# A minibinder against bacterial BzdV protein

Target, BzdV protein: MGFRGPLVQIQSSRPEKLLKWTEENIQIVPESEGVYQLRDAHKQIFSIKGVINMKESLLEAFEENEKVAWFEYEEDQFYSKRESELIQQYLQVHGEMPGGGEDELDDLF

Starting binder: MSEKEKRKRLIEILKLMSFKRRAIEEMIKKRAVYDVNPDDPETLFNFIQEFIIERAFEKGKPKKLKKYLKELRKNFKKYLKLKKALQ

Modelled complex:
Amino acid sequence: MGFRGPLVQIQSSRPEKLLKWTEENIQIVPESEGVYQLRDAHKQIFSIKGVINMKESLLEAFEENEKVAWFEYEEDQFYSKRESELIQQYLQVHGEMPGGGEDELDDLF
Amino acid sequence: MSEKEKRKRLIEILKLMSFKRRAIEEMIKKRAVYDVNPDDPETLFNFIQEFIIERAFEKGKPKKLKKYLKELRKNFKKYLKLKKALQ
């Protein structure tokens, strides 16, 4: 019989949900459909992406992106819909899209 | 729909296209935007494209126009993906 009593999280409250941006942690990510969220050193979300292969996409980002400090992922075969849901939740809380800090259009306004 | 409801609808769409508050305010000030059907993304895109072209010349930055329009097209594709996924 499994232990389910007063199961306080043996580690942080959401195990493996928020992971340090290291190759070791990315290597445990499944090569499956799902969504991931990238956060900077202040733990602010700046990227939410649904992809066909989470590990492949994260490994590619690891080689290219200096800004990332934390990430989380979630397997989901309906990754496009899940990405949109997470983006809408972010928009409702913050009033702007993730990663909207600097883009090419900023100097027009 | 009422002008107030149309304004709210347009603001939400512009947010989904990654426009920031100041950009949205500048576009909403244009009276012509209220002649745009918010349920017709192509017409809205064309209005925004014309706005960006005019603004680029106004700000003395026509050389960056290609980059501005590339960013607009990227954001518009993301918006269409979000809209379809949430139906």
């Amino acid at each position: 019989m499994g232990f389910r009593g007063p199961l306080v999280q043996i580690q942080s409250s959401r195990p493996e949900k928020l992971l340090k941006w290291t190759e070791e942690n990315i290597q445990i990510v499944p090569e499956s459909e799902g969504v991931y969220q990238l956060r900077d050193a202040h733990k602010q979300i700046f990227s939410i992406k649904g992809v066909i292969n989470m590990k492949e996409s994260l490994l590619e980002a690891f080689e290219e992106n200096e800004k990332v400090a934390w990430f989380e992922y979630e397997e989901d075969q309906f990754y496009s819909k899940r990405e949109s849901e997470l983006i809408q939740q972010y928009l409702q809380v913050h009033g702007e899209m993730p990663g909207g800090g600097e883009d090419e259009l900023d100097d027009l306004f | 729909m009422s002008e107030k409801e149309k304004r709210k609808r347009l603001i939400e769409i512009l947010k989904l296209m990654s426009f920031k508050r100041r950009a949205i305010e500048e576009m909403i000030k244009k009276r012509a935007v209220y002649d745009v059907n918010p349920d017709d993304p192509e017409t809205l895109f064309n209005f925004i494209q014309e706005f960006i072209i005019e603004r680029a010349f106004e700000k003395g930055k026509p050389k960056k126009l290609k980059k501005y329009l590339k960013e607009l097209r990227k954001n518009f594709k993301k918006y269409l993906k979000l809209k379809k996924a949430l139906q």

All structures and binding outcomes described here were computed, not measured.

## Binder helices 1 and 4

What L16Y+Y68P did was reduce predicted binding, so the starting design remained the parent sequence. Neither design could be placed reliably on the target, leaving no contacts to compare. Proline may have disrupted binder helix 4, but its effect could not be separated from that of the tyrosine in helix 1.

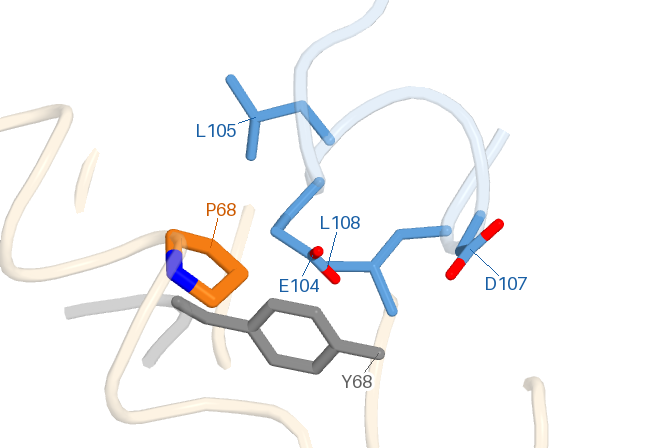
Y68P with target E104, L105, D107 and L108, showing the old side chain in gray, the new one in orange and target residues in blue. The close-ups each come from a single predicted structure, whose polar contacts are dashed; the text follows the consensus of the predictions, so the two can differ.

The predicted verdict on L86I was neutral. Exchanging one aliphatic side chain for another near the end of helix 4 left the binder's placement uncertain, and the substitution was not kept.

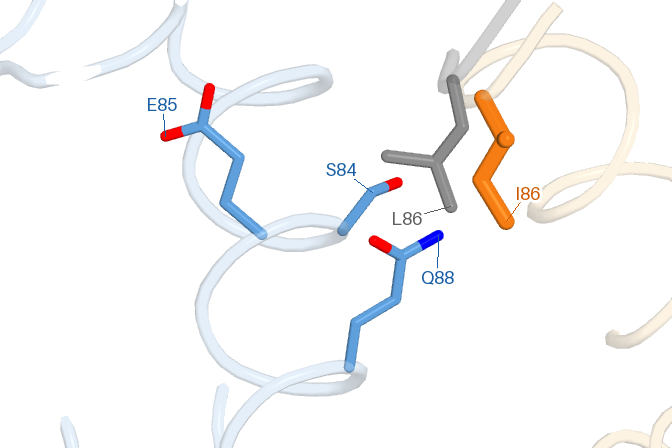
L86I with target S84, E85 and Q88.

Relative to the parent sequence, L82I was predicted to benefit binding, and it was carried forward. The binder now took up a defined position, with I82 on helix 4 resting against target I87. Isoleucine's branched shape may have fitted this hydrophobic spot on the target helix better, though there was no reliable leucine arrangement for comparison.

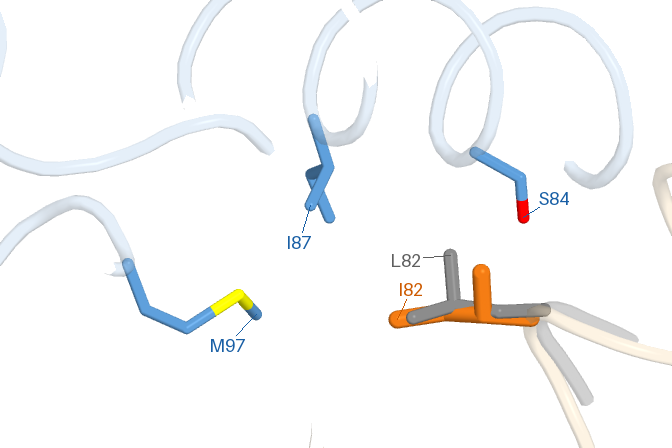
L82I with target S84, I87 and M97.

The computed outcome of E12Y for engagement of the target was an improvement, and it joined the parent sequence. The glutamate on helix 1 had only grazed target L91. Tyrosine lay against that leucine and hydrogen-bonded to target Q88, suggesting that a ring with a polar tip suited this partly hydrophobic, partly polar surface.

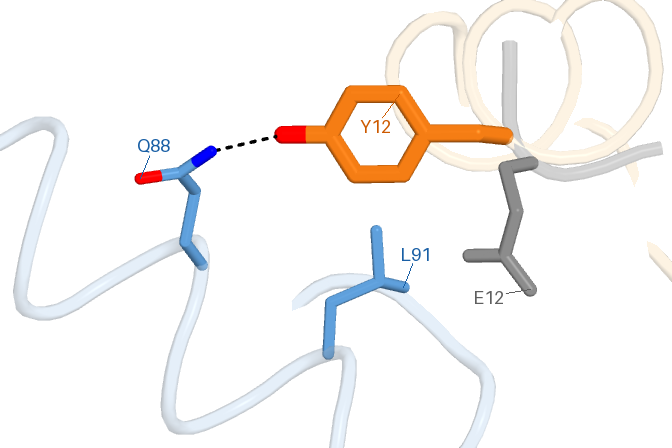
E12Y with target Q88 and L91.

## Binder helix 3 and the margins of the interface

For the R55K variant, the modelled strength of binding persisted, and the parent sequence kept arginine. On helix 3, R55 had leaned on target L108 and hydrogen-bonded to its backbone. Lysine gave up that bond but contacted both target L108 and F109, plausibly an even trade.

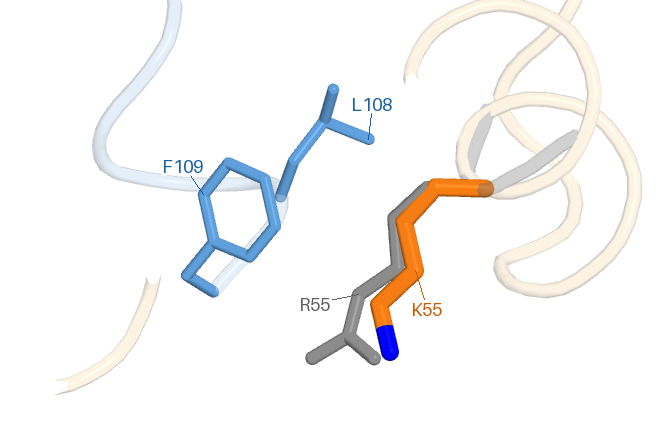
R55K with target L108 and F109.

With K83I on the binder, predicted affinity roughly matched the parent sequence, and the variant was set aside. Neither side chain at this helix 4 position engaged the target consistently. Binder K78 lost its contact with target M97, at no evident cost.

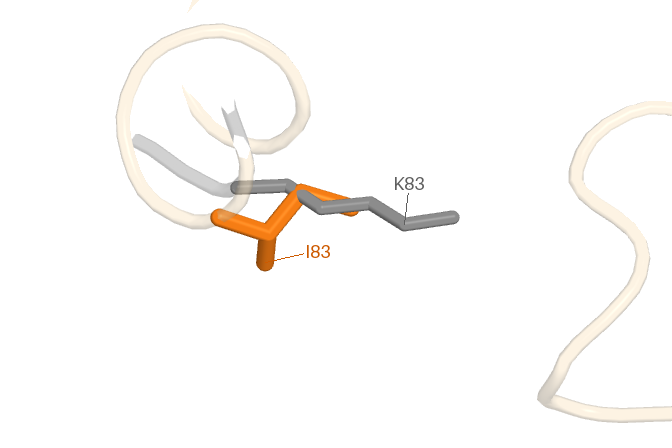
K83I, with no target residue near enough to be drawn.

## Binder helix 1 and the loop that follows

In effect, L16F weakened predicted binding, so leucine stayed. L16 had sat against target L91, whereas the larger phenylalanine also reached target Q88 and M97. Elsewhere, binder L86 picked up target E85 and binder K78 came away from target M97. The ring may have shifted the fit unfavorably; touching more of the target did not make a better design.

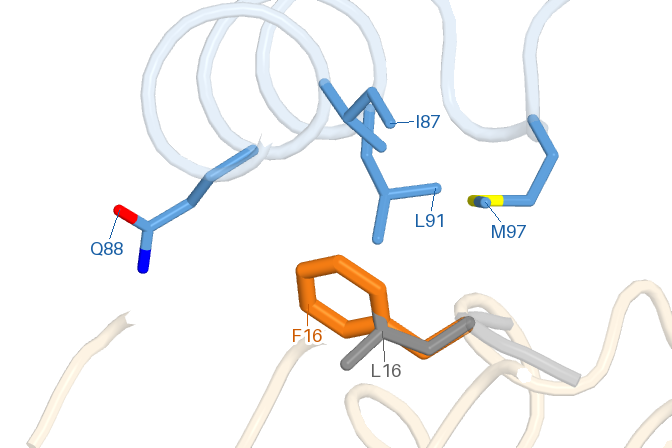
L16F with target I87, Q88, L91 and M97.

For S18Q, the computed verdict was a loss, and serine was retained. This loop residue had only brushed target M97 and D103. Glutamine settled against M97, while binder K78 again lost contact with that methionine. The longer side chain may have crowded the site, but the K78 change alone was a poor explanation, since K83I had tolerated it.

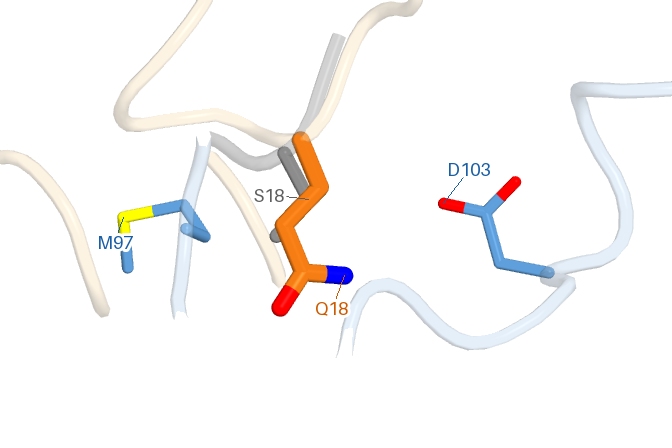
S18Q with target M97 and D103.

K20E+I52N was predicted to be highly detrimental to binding and was dropped. In the parent sequence, loop residue K20 formed a salt bridge with target D106, and I52 on helix 3 lay against target L105. The variant could no longer be positioned with confidence. Putting a negative charge by an aspartate and a polar amide by a leucine could each have hurt, but neither substitution was tested alone.

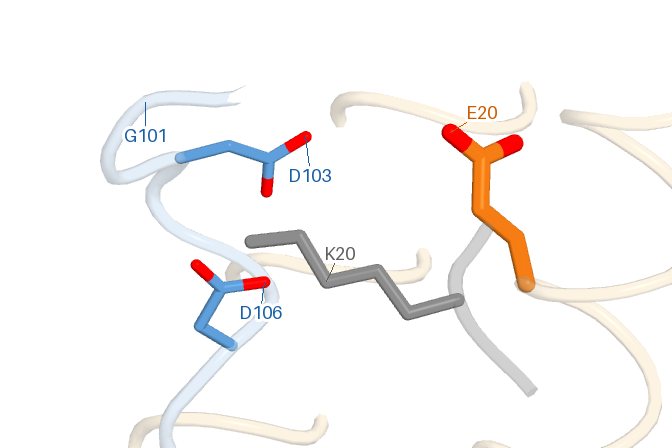
K20E, overlaid on the earlier design's pose, with target G101, D103 and D106.

## Along the target's acidic tail and helix

The outcome of E71S+L86S was an improvement in modelled binding, and both helix 4 substitutions were adopted. E71 had contacted target D103, E104 and L105, holding its negative charge close to that of D103. Serine replaced this likely repulsion with a hydrogen bond to D103 and stayed against L105. At binder position 86, packing against target S84 and Q88 gave way to hydrogen bonds with both. Binder I82 also gained a backbone hydrogen bond to target S84 and contact with Q88. Either serine, or both, could have supplied the gain.

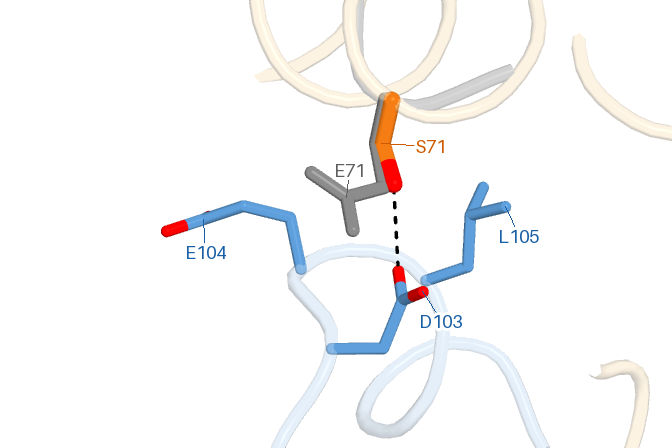
E71S with target D103, E104 and L105.

For the S18H+A56V variant, the expected strength of binding shrank, and the pair was not kept. Histidine made fuller contact with target M97 than serine had, as did valine on helix 3 with target L108 compared with alanine. Binder I52 gained target L108 and F109, but binder S71 lost its bond to target D103 and its contact with L105. Together with S18Q, this cast suspicion on larger residues at position 18, without isolating the cause.

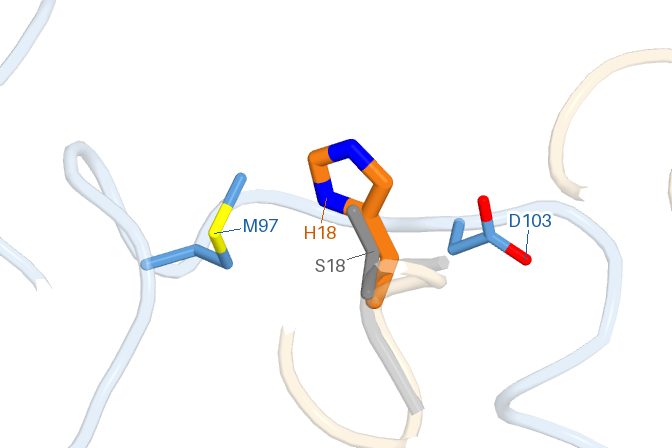
S18H with target M97 and D103.

With R55K+K83I on the binder, predicted affinity increased, and this variant became the parent sequence. K55 again exchanged arginine's hydrogen bond to the target L108 backbone for packing across L108 and F109, while position 83 still had no lasting target contact. Binder K61 newly met target D107. Each substitution had been neutral alone on an earlier parent sequence, and the contacts did not reveal whether the pairing or the intervening serines made the difference.

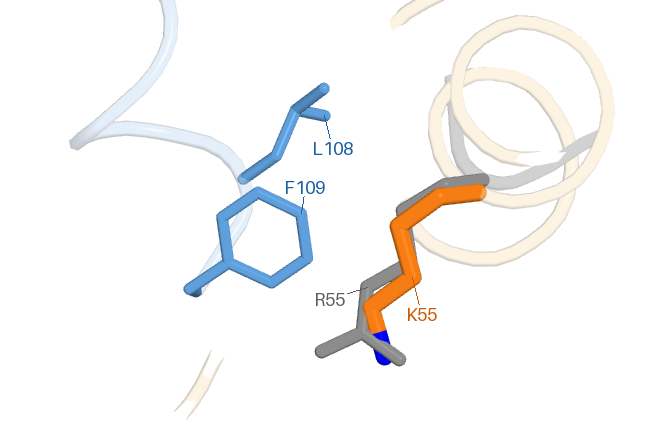
R55K with target L108 and F109.

What K4E+A56V+K78E+K81R did was boost predicted binding, and all were carried forward. On helix 4, binder K81 had scarcely reached target E83, whereas arginine formed a salt bridge with it. V56 rested on target L108, which alanine had only skimmed. Position 4 on helix 1 had no stable target contact either way, and E78 gave up lysine's faint touch on target M97.

Elsewhere, binder L16 gained target M97 and binder I52 gained target L108 and F109. Binder K61 lost its packing against target D107, and binder S71 lost its contacts with target D103 and L105. The salt bridge and fuller hydrophobic packing were plausible sources of the gain, but no single substitution could be credited.

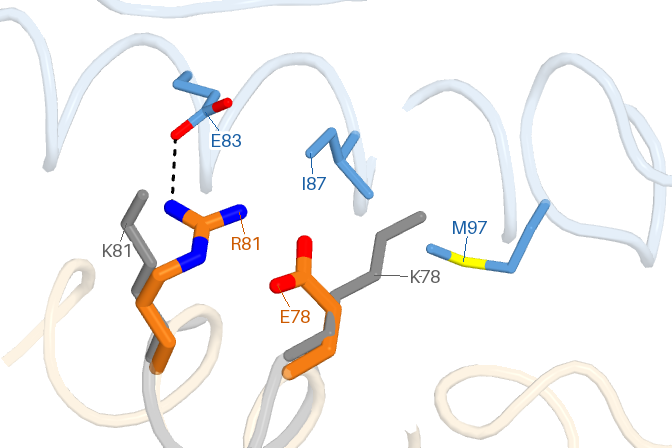
K81R and K78E with target E83, I87 and M97.

The predicted verdict on K55R+I82R was a large loss, and the parent sequence stood. R55 recovered its hydrogen bond to the target L108 backbone while retaining L108 and F109 packing. R82 still touched target I87 but abandoned S84 and Q88, instead forming a salt bridge with target E83 and a hydrogen bond to the backbone of target I48.

Binder S71 regained target D103 and L105, and binder K20 met target E96. However, binder Y12 lost its hydrogen bond to target Q88, L16 its packing against target L91, and K20 its bond to the target G101 backbone. Because exchanging arginine and lysine at position 55 alone had been neutral earlier, I82R was the likelier cause, perhaps by pulling the binder out of register.

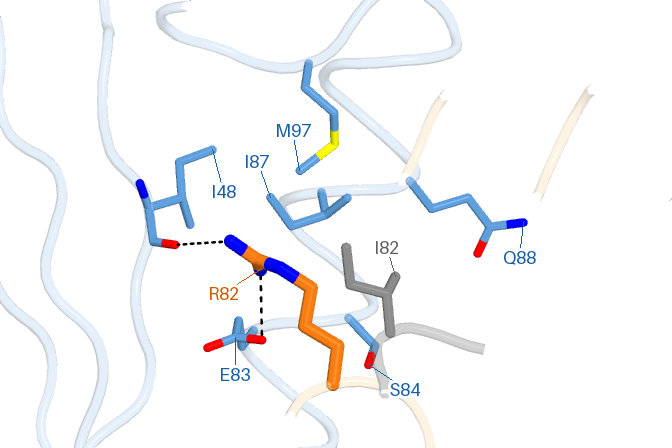
I82R with target I48, E83, S84, I87, Q88 and M97.

Relative to the parent sequence, K61R was expected to be neutral for binding, and it was not adopted. At this loop position, both side chains formed a salt bridge with target D107 and hydrogen-bonded to its backbone, so either positive residue seemed adequate. Binder K64 lost its own salt bridge to D107 without an apparent net penalty.

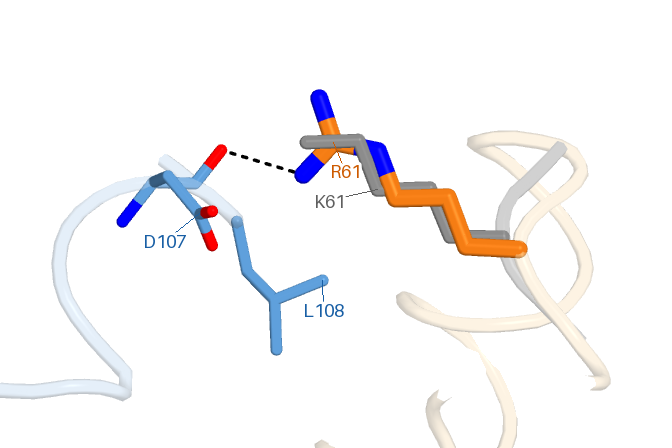
K61R with target D107 and L108.

The computed outcome of S86L for engagement of the target was a loss, so serine stayed. By then, binder S86 only lightly touched target K81, S84 and Q88. Leucine pressed against S84, while binder L16 lost target M97 and binder L72 lost target L105. This reversion isolated a benefit of serine in this parent sequence, possibly because its small size let the rest of the interface seat more closely.

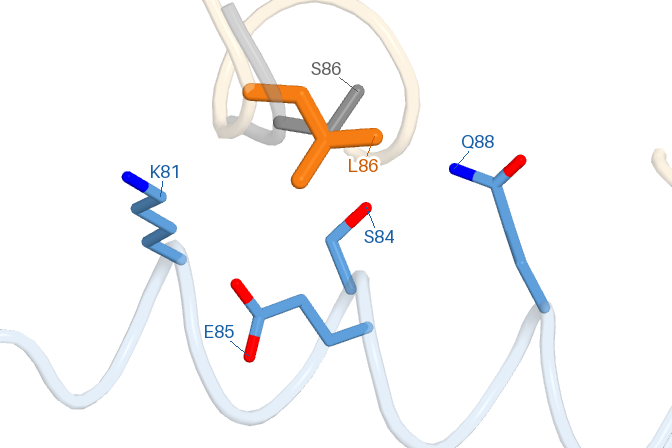
S86L with target K81, S84, E85 and Q88.

## The interface as a whole

The best design carried K4E+E12Y+R55K+A56V+E71S+K78E+K81R+L82I+K83I+L86S. It was predicted to bind far better than the starting design, with a confidently modelled interface.

Final binder: MSEEEKRKRLIYILKLMSFKRRAIEEMIKKRAVYDVNPDDPETLFNFIQEFIIEKVFEKGKPKKLKKYLKSLRKNFKEYLRIIKASQ

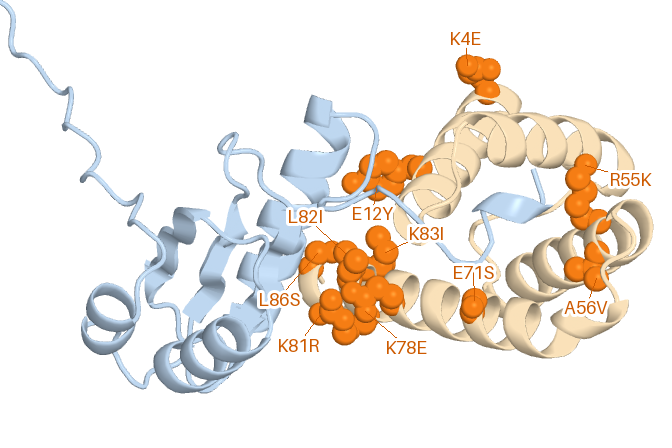
The final complex, with the target in pale blue, the binder in pale orange and side chains that differ from the start as orange spheres.

Along the target helix, the predictions favored isoleucine at binder position 82 against target I87, tyrosine at 12 for target Q88 and L91, leucine at 16 for target L91 and M97, and a small serine at 86. Binder R81 complemented target E83, though it was never tested alone.

At the target's tail, the favored designs combined hydrophobic packing with positive charge. Binder F19, F51, I52, K55, V56, Y68 and L72 gathered around target L105, L108 and F109. Binder lysines paired with the acids: K20 with target D106, K61 and K64 with target D107, and K67 with target E104. An uncharged residue at binder position 71 fitted the same pattern.

The predictions argued against aromatic residues at binder position 16, larger side chains at 18 and leucine at 86. On the weaker evidence of paired substitutions, they also discouraged acids at 20 or 71, a polar residue at 52, proline at 68 and arginine at 82. Added local contact was a poor guide by itself, because several variants that gained it lost contacts elsewhere and fared worse.